The target was the Geminivirus AL1 replication-associated protein catalytic domain-containing protein from Hirsutella.

Target sequence: MGASIARKAGKGRRDFVLCADVVFVTYTRSRVYDKEEFHRSLTQSLTDSLARVKATSKVAVEIFGSRELHSDGTPHYHVVLRFSARIYWPRARQSLSVWIVVDGEKVVDTNSINIRKKRRSESVAEFLYSVQTYVAKGGDVFGGWIGGRAVLARDPVDGLARTEEYGALTLRGRQHSAK

Starting minibinder sequence: MRRRRLTRKQRRMIRFFERQIDEAVASPPGPRRRLKLELALPYLAETDPADSPEVRALRRRVERLLAA

Modelled complex:
């Protein structure tokens, strides 16, 4: 009569500790085909994770990402995140989970989450440049470029520049810092 | 007076961007090459040491390439 312990893929990966202000995340098998819907769900989920703890309740996040399709049509998303302060998430895959509504219930979109940290030897500029040029290569992008020293001042969604879907890029903050 | 010397980390960063610009120039003209150049420019303008001769040279090179 004992219930079997349900085993989830990536059990060891759920112990990933994130202590950083920048990160590259891949959601490898998303159920969300529309990239703007994914962007909204991701934004809300990260806002909720930040708000859950008083230490991070005023931390803003910038998001830049892209959609790619597996050969079977399943989407996966590459996402670059910059937080306005260093965050500490001892269960980073849980904190980075995207929540969606399926049949009226709030569920996790995917547990298949790969996390790449900035190496200590890299500057933030090196990291952001490398991952954003990678993310943008296919052109199916969302969110805004995460510029050099630009940091969101207040709300995770309000400070982001928008990008054109087909790879034309507007650098956030440089065009509007003076007016 | 005395000019500040670049740290090892600053030199690494400058060499990194120099390499990225070189790779962009080696790429066929097009949106990806332009992306690599455009994205590099704000980092060169706002990265310590933004005002070094080496960084200024890279910035000017990127600006010339984008103007063409």

Nothing here was measured experimentally; structures and binding effects alike are computational predictions.

## Variant 1: position 16

The first replacement was F to I at position 16, in the binder's first helix, where the phenylalanine lay against target E126 and Y129. Under this replacement, predicted affinity moved sharply downward, and the starting design remained the incumbent. The complex could not be modelled with confidence. Isoleucine is hydrophobic too, so the loss suggested a need for the ring's size or flat shape.

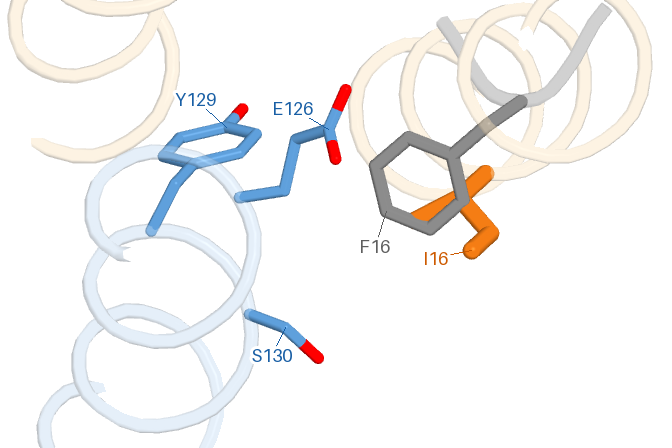
F to I at binder position 16, with the old side chain gray, the new one orange and target E126, Y129 and S130 blue. Throughout, dashed lines are the polar contacts of just the one model drawn; the text counts only contacts that most of the models share.

## Variant 2: position 16

F to E at position 16 put an acid in place of the ring touching target E126 and Y129. Scoring it suggested far poorer binding, and it was discarded. No reliable bound arrangement emerged. Glutamate probably sacrificed packing and may also have repelled target E126.

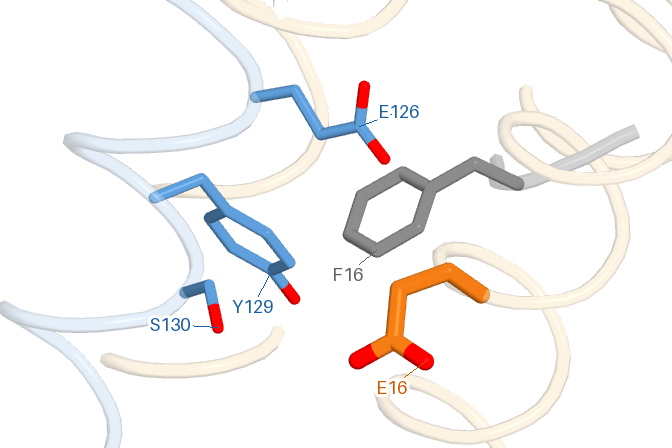
F to E at binder position 16, beside target E126, Y129 and S130.

## Variant 3: position 20

Q to S at position 20 shortened a first-helix side chain that rested on target Y129. Judged against the incumbent, it conferred essentially no change in predicted binding and was not kept. Serine still reached Y129, so glutamine's length appeared dispensable.

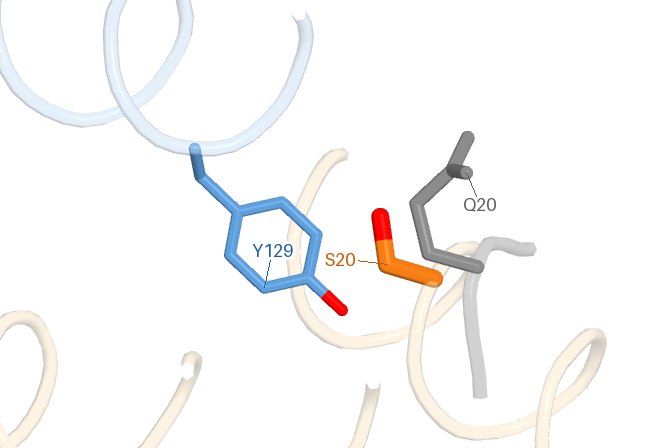
Q to S at binder position 20, with target Y129.

## Variant 4: position 20

Q to E at position 20 turned the amide beside target Y129 into an acid. In the model, this variant looked like neither a better nor a worse binder than the incumbent, which stayed. The binder shifted, but glutamate maintained the tyrosine contact, which apparently tolerated a negative charge.

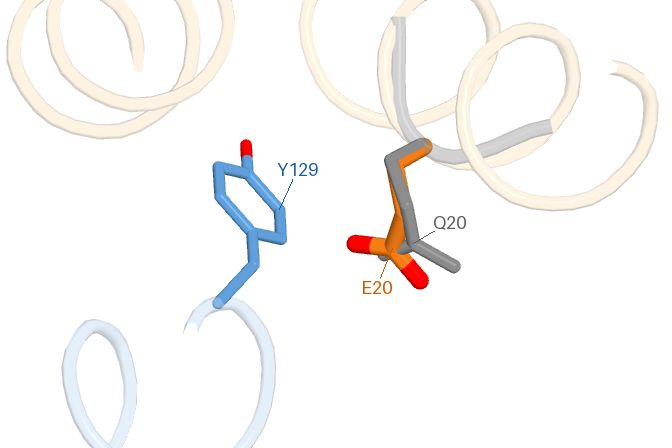
Q to E at binder position 20 near target Y129, with the old binder overlaid on the new pose.

## Variant 5: position 16

F to N at position 16 exchanged the ring contacting target E126 and Y129 for a small, neutral amide. Computed affinity fell steeply under this replacement, so phenylalanine stayed. The binder's placement was uncertain. Since asparagine carries no charge, lost packing seemed enough to explain a large penalty here.

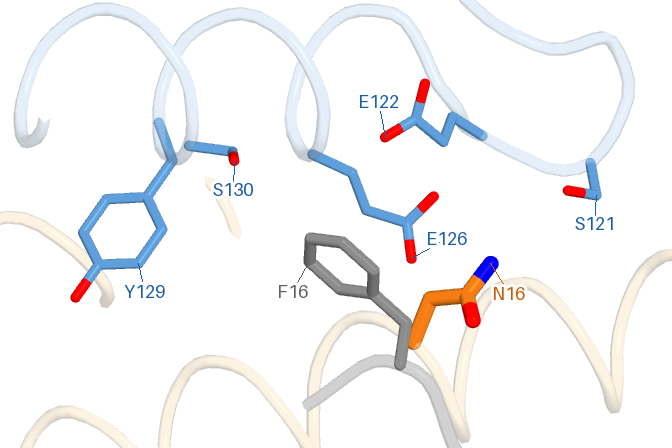
F to N at binder position 16, among target S121, E122, E126, Y129 and S130.

## Variant 6: position 38

E to Q at position 38 neutralized a residue in the binder's second helix that had no consistent contact with the target. Scoring suggested roughly unchanged binding, and the incumbent stood. The binder repositioned and glutamine grazed target T170, probably too lightly to matter.

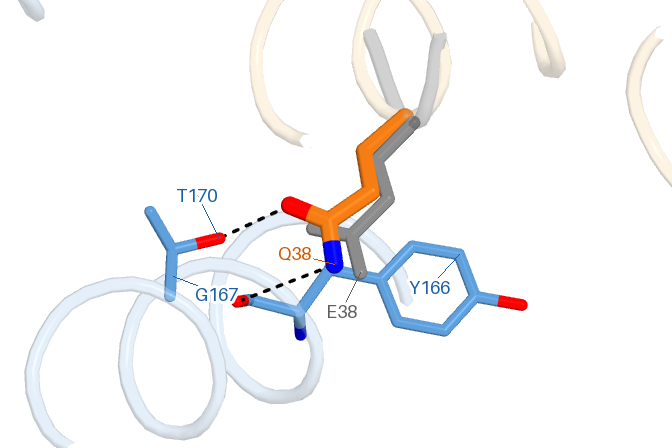
E to Q at binder position 38 near target Y166, G167 and T170, with the old binder overlaid on the new pose.

## Variant 7: position 20

Q to R at position 20 introduced a long, positive side chain where glutamine met target Y129. Compared with the incumbent, it left predicted binding about level and was not adopted. Arginine kept the contact in a shifted pose. With serine, glutamate and arginine all tolerated, this position seemed largely indifferent to length and charge.

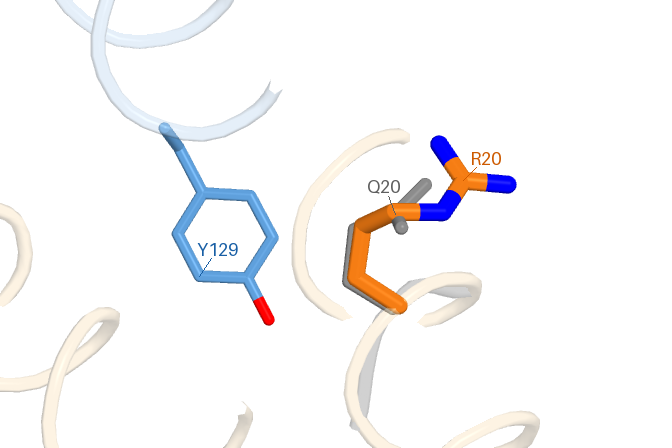
Q to R at binder position 20 near target Y129, with the old binder superposed on the new pose.

## Variant 8: position 32

R to I at position 32 changed a second-helix residue that leaned on target K137. The modelled variant looked no stronger or weaker than the incumbent, so arginine stayed. The binder moved, and isoleucine also lay against K137. Removing a positive charge beside the lysine brought no evident benefit, perhaps because the contact mainly involved the side chains' hydrocarbon portions.

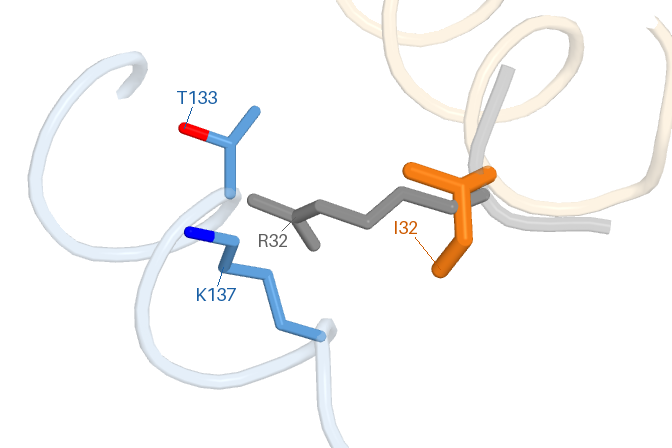
R to I at binder position 32, with target T133 and K137.

## Variant 9: position 40

A to S at position 40 added a hydroxyl to a small second-helix residue nestled against target Y129. Under this replacement, expected affinity hardly moved, and alanine was retained. In the altered pose, serine only brushed Y129, and binder L39 lost touch with target T133. Neither contact appeared decisive.

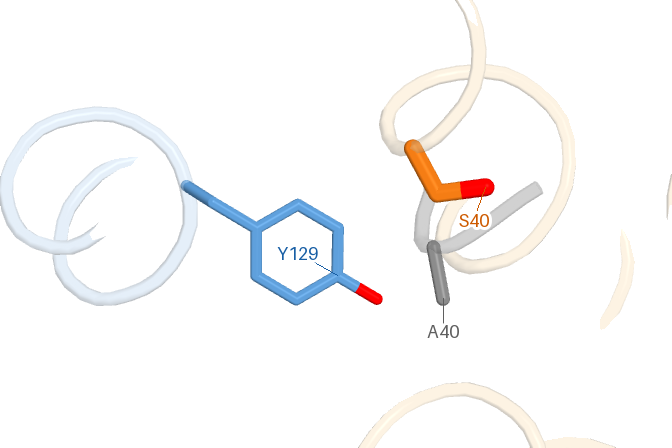
A to S at binder position 40, beside target Y129.

## Variant 10: position 36

K to E at position 36 reversed the charge of a second-helix residue whose backbone hydrogen-bonded to target Y129. Scoring pointed to much the same binding, and the replacement was dropped.

Glutamate preserved the backbone bond and added packing and a hydrogen bond with target Y166. As the binder shifted, its K9 engaged target E122 and the R120 backbone, and its R12 settled against target E126, but its L39 left target Y129 and T133. The gains and losses may have cancelled.

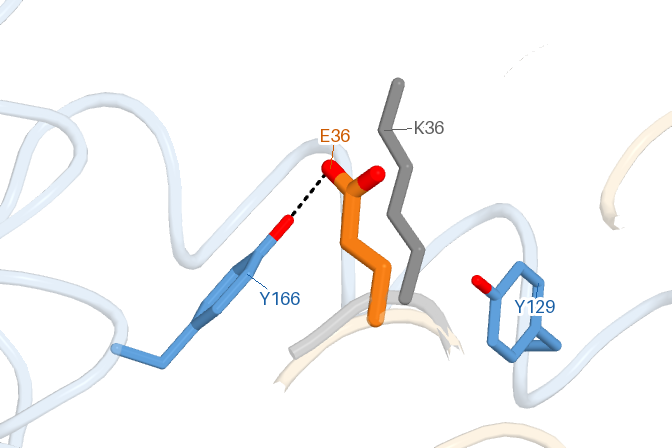
K to E at binder position 36 near target Y129 and Y166, with the old binder overlaid on the new pose.

## Variant 11: position 16

F to D at position 16 substituted a short acid for the ring lying on target E126 and Y129. Judged against the incumbent, it conferred greatly diminished predicted binding and was rejected. No dependable pose was found. As with glutamate, repulsion from target E126 may have compounded the loss of packing.

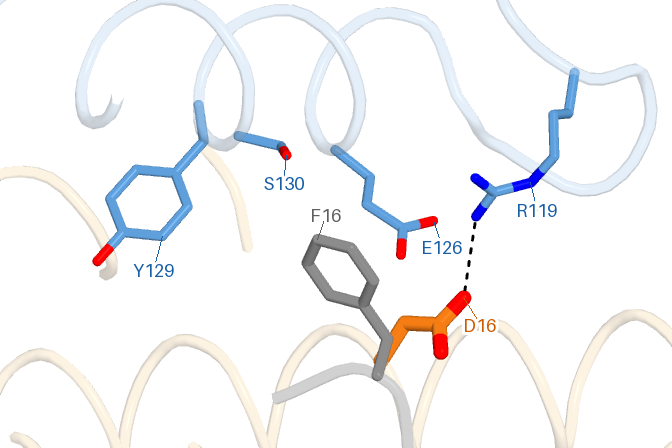
F to D at binder position 16, with target R119, E126, Y129 and S130.

## Variant 12: position 16

F to V at position 16 placed a small, branched hydrophobe where the ring had met target E126 and Y129. In the prediction, this variant looked like a much worse binder than the incumbent, which stayed. Its position on the target was unresolved. Like isoleucine, valine probably could not cover the surface that phenylalanine did, and both suit helices less well than leucine or alanine.

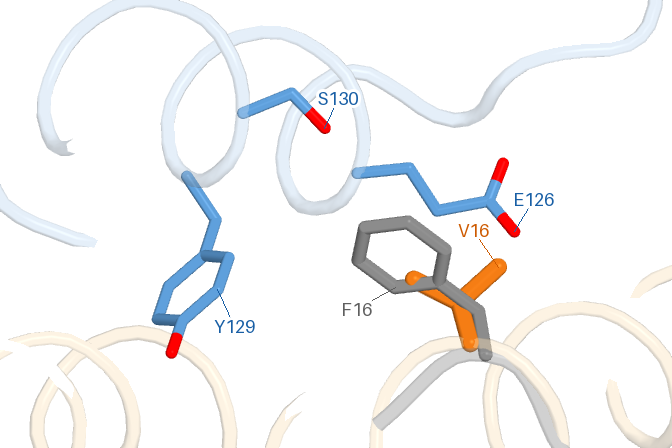
F to V at binder position 16 near target E126, Y129 and S130, with the variant overlaid on the earlier design's pose.

## Variant 13: position 16

F to R at position 16 brought a positive charge to the site touching target E126 and Y129. Predicted affinity dropped a long way under this replacement, and phenylalanine again stayed.

Arginine packed against target E126 and formed a salt bridge with it, but lost Y129 and sat near the target's positive R119. In the shifted complex, binder F17 traded target A125 for E126, binder L39 lost target T133, and binder Y43 gained a hydrogen bond to target W145. The salt bridge apparently could not make up for the missing aromatic packing.

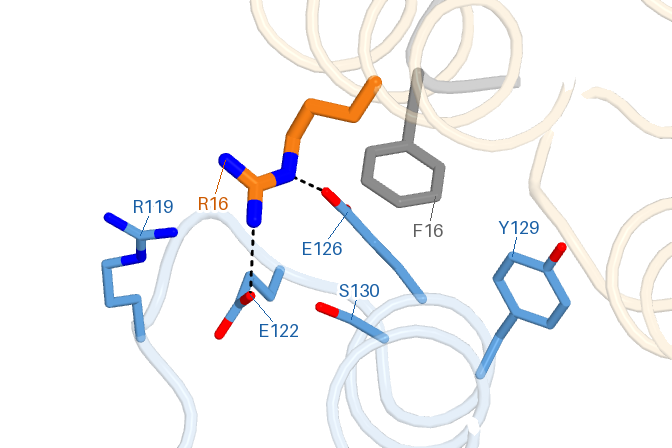
F to R at binder position 16, among target R119, E122, E126, Y129 and S130.

## Variant 14: position 12

R to F at position 12 removed a first-helix arginine that formed a salt bridge with target E126. Scoring suggested much poorer binding, so arginine was kept. There was no trustworthy pose to inspect, but phenylalanine's inability to pair with the acid was a plausible cause.

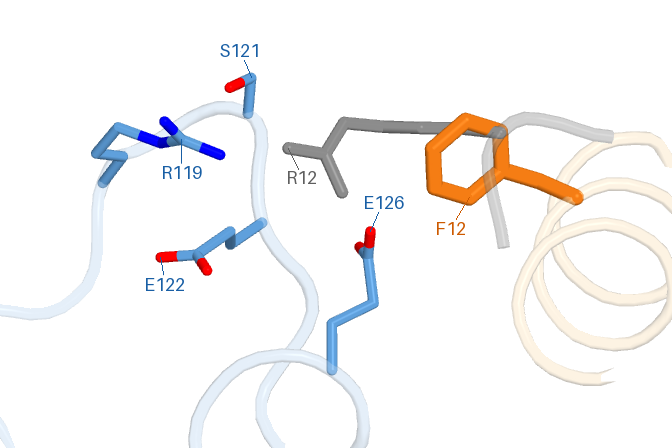
R to F at binder position 12, with target R119, S121, E122 and E126.

## Variant 15: position 12

R to L at position 12 swapped the same partner of target E126 for an aliphatic residue. Relative to the incumbent, it conferred far weaker computed binding and was set aside. Leucine only skimmed E126, the binder moved, and its F17 lost target A125. Because leucine suits helices well, the missing charge pair seemed the likelier explanation for both results here.

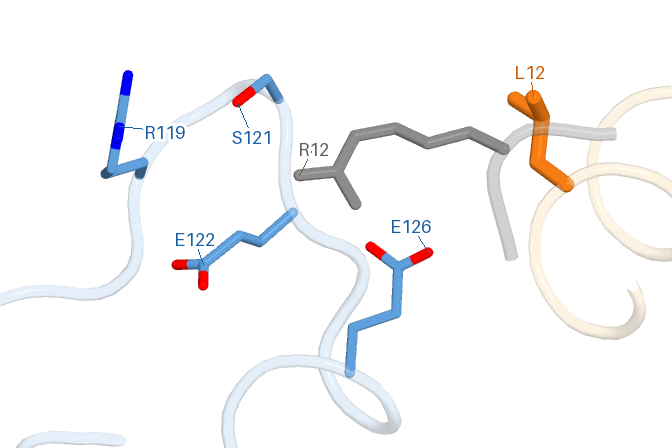
R to L at binder position 12, with target R119, S121, E122 and E126.

## Variant 16: position 42

P to N at position 42 replaced a second-helix proline that made no persistent target contact. The modelled variant looked like a better binder than the incumbent and took its place.

Asparagine hydrogen-bonded to the backbone of target G147 and lay against G148 and V151 in the same loop. The pose changed, separating binder L39 from target T133 and binder A40 from target Y129. The gain may have come from the loop contacts or from removing proline, which constrains the backbone and lacks the amide hydrogen used in helical bonding.

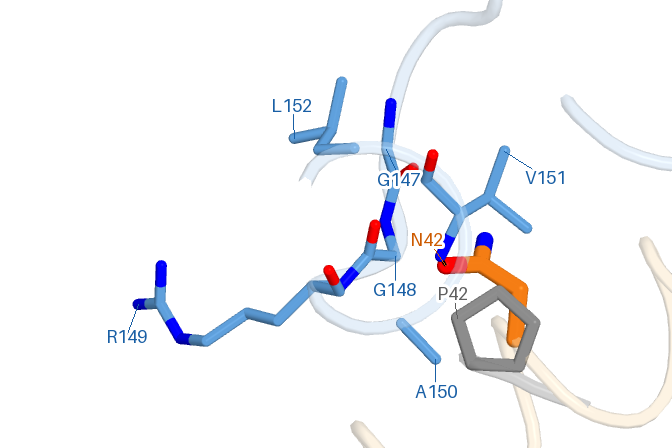
P to N at binder position 42 beside target G147 through L152, with the old binder overlaid on the new pose.

## Variant 17: position 43

Y to L at position 43 was made in the second helix of the incumbent carrying N42. The tyrosine had touched target A125, L128, Y129 and G147 and hydrogen-bonded to target Q132 and the I146 backbone. Under this replacement, predicted affinity moved upward, and the variant became the incumbent.

Leucine retained target L128, Y129 and G147 but neither hydrogen bond, and binder K36 lost its backbone bond to Y129. The binder resettled so that its K9 hydrogen-bonded to the backbones of target R120 and E122, and its M13 reached target S123. The smaller hydrophobe may have let the first helix seat more favorably.

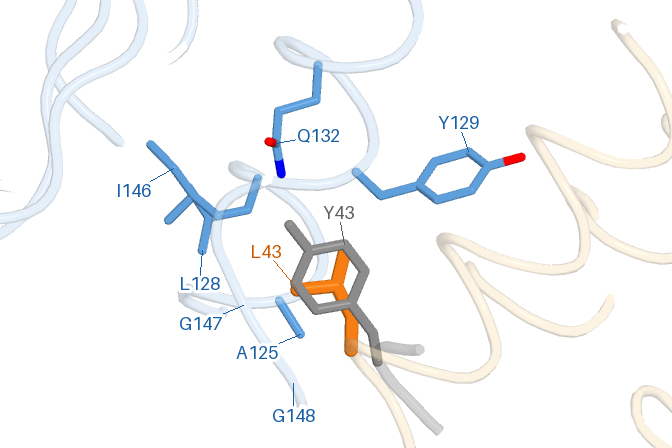
Y to L at binder position 43, among target A125, L128, Y129, Q132, I146, G147 and G148.

## Variant 18: position 13

M to R at position 13 altered a first-helix residue resting on target S123 and E126. Judged against the incumbent, it conferred diminished predicted binding and was not kept. Arginine touched E126 without forming a salt bridge and lost S123. Binder K9 was no longer close to the like charge of target K118, but also lost its bonds to the target R120 and E122 backbones. A looser hold on this loop probably outweighed any relief from repulsion.

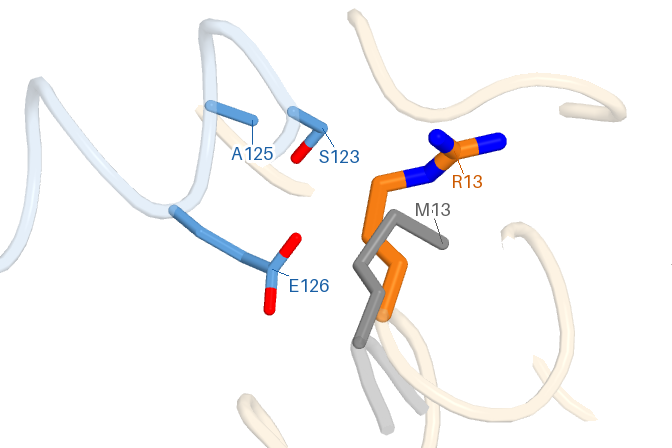
M to R at binder position 13, with target S123, A125 and E126.

## The final design

The best design combined P to N at position 42 with Y to L at position 43. It was predicted to bind far better than the start, with a confidently modelled interface.

Final sequence: MRRRRLTRKQRRMIRFFERQIDEAVASPPGPRRRLKLELALNLLAETDPADSPEVRALRRRVERLLAA

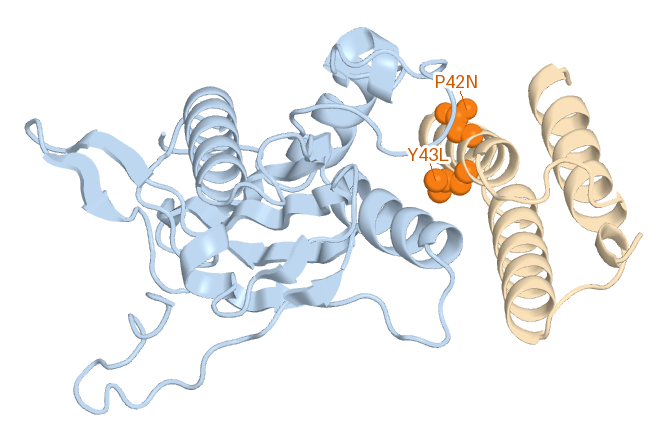
The whole final complex, with the target pale blue, the binder pale orange and side chains that differ from the start as orange spheres.

## What the predictions favored

The predictions favored hydrophobic packing around target Y129 together with a positive partner for target E126. On the binder's first helix, that meant phenylalanine at 16 and arginine at 12. Every replacement tried at either was very costly, although no other aromatic was tested at 16, nor lysine at 12. Methionine was preferred to arginine at 13. Binder F17 and L39 also packed around target Y129, and binder K9 held the backbone of the target loop at R120 and E122, but none of these was varied.

On the second helix, the models preferred leucine to tyrosine at 43, in the presence of N42, and asparagine to proline at 42. Binder N42 was not among the final contacts, so its lasting benefit may have been the absence of proline. Nearby, binder E46 formed a salt bridge with target R82, and binder E38 and L35 touched target L152 and W145, respectively.

The replacements tried at binder positions 20, 32, 36, 38 and 40 made little predicted difference, even when they added hydrogen bonds. The changes to avoid were giving up the ring at 16, making 12 hydrophobic, and putting arginine at 13 or 16 merely because target E126 lay close by.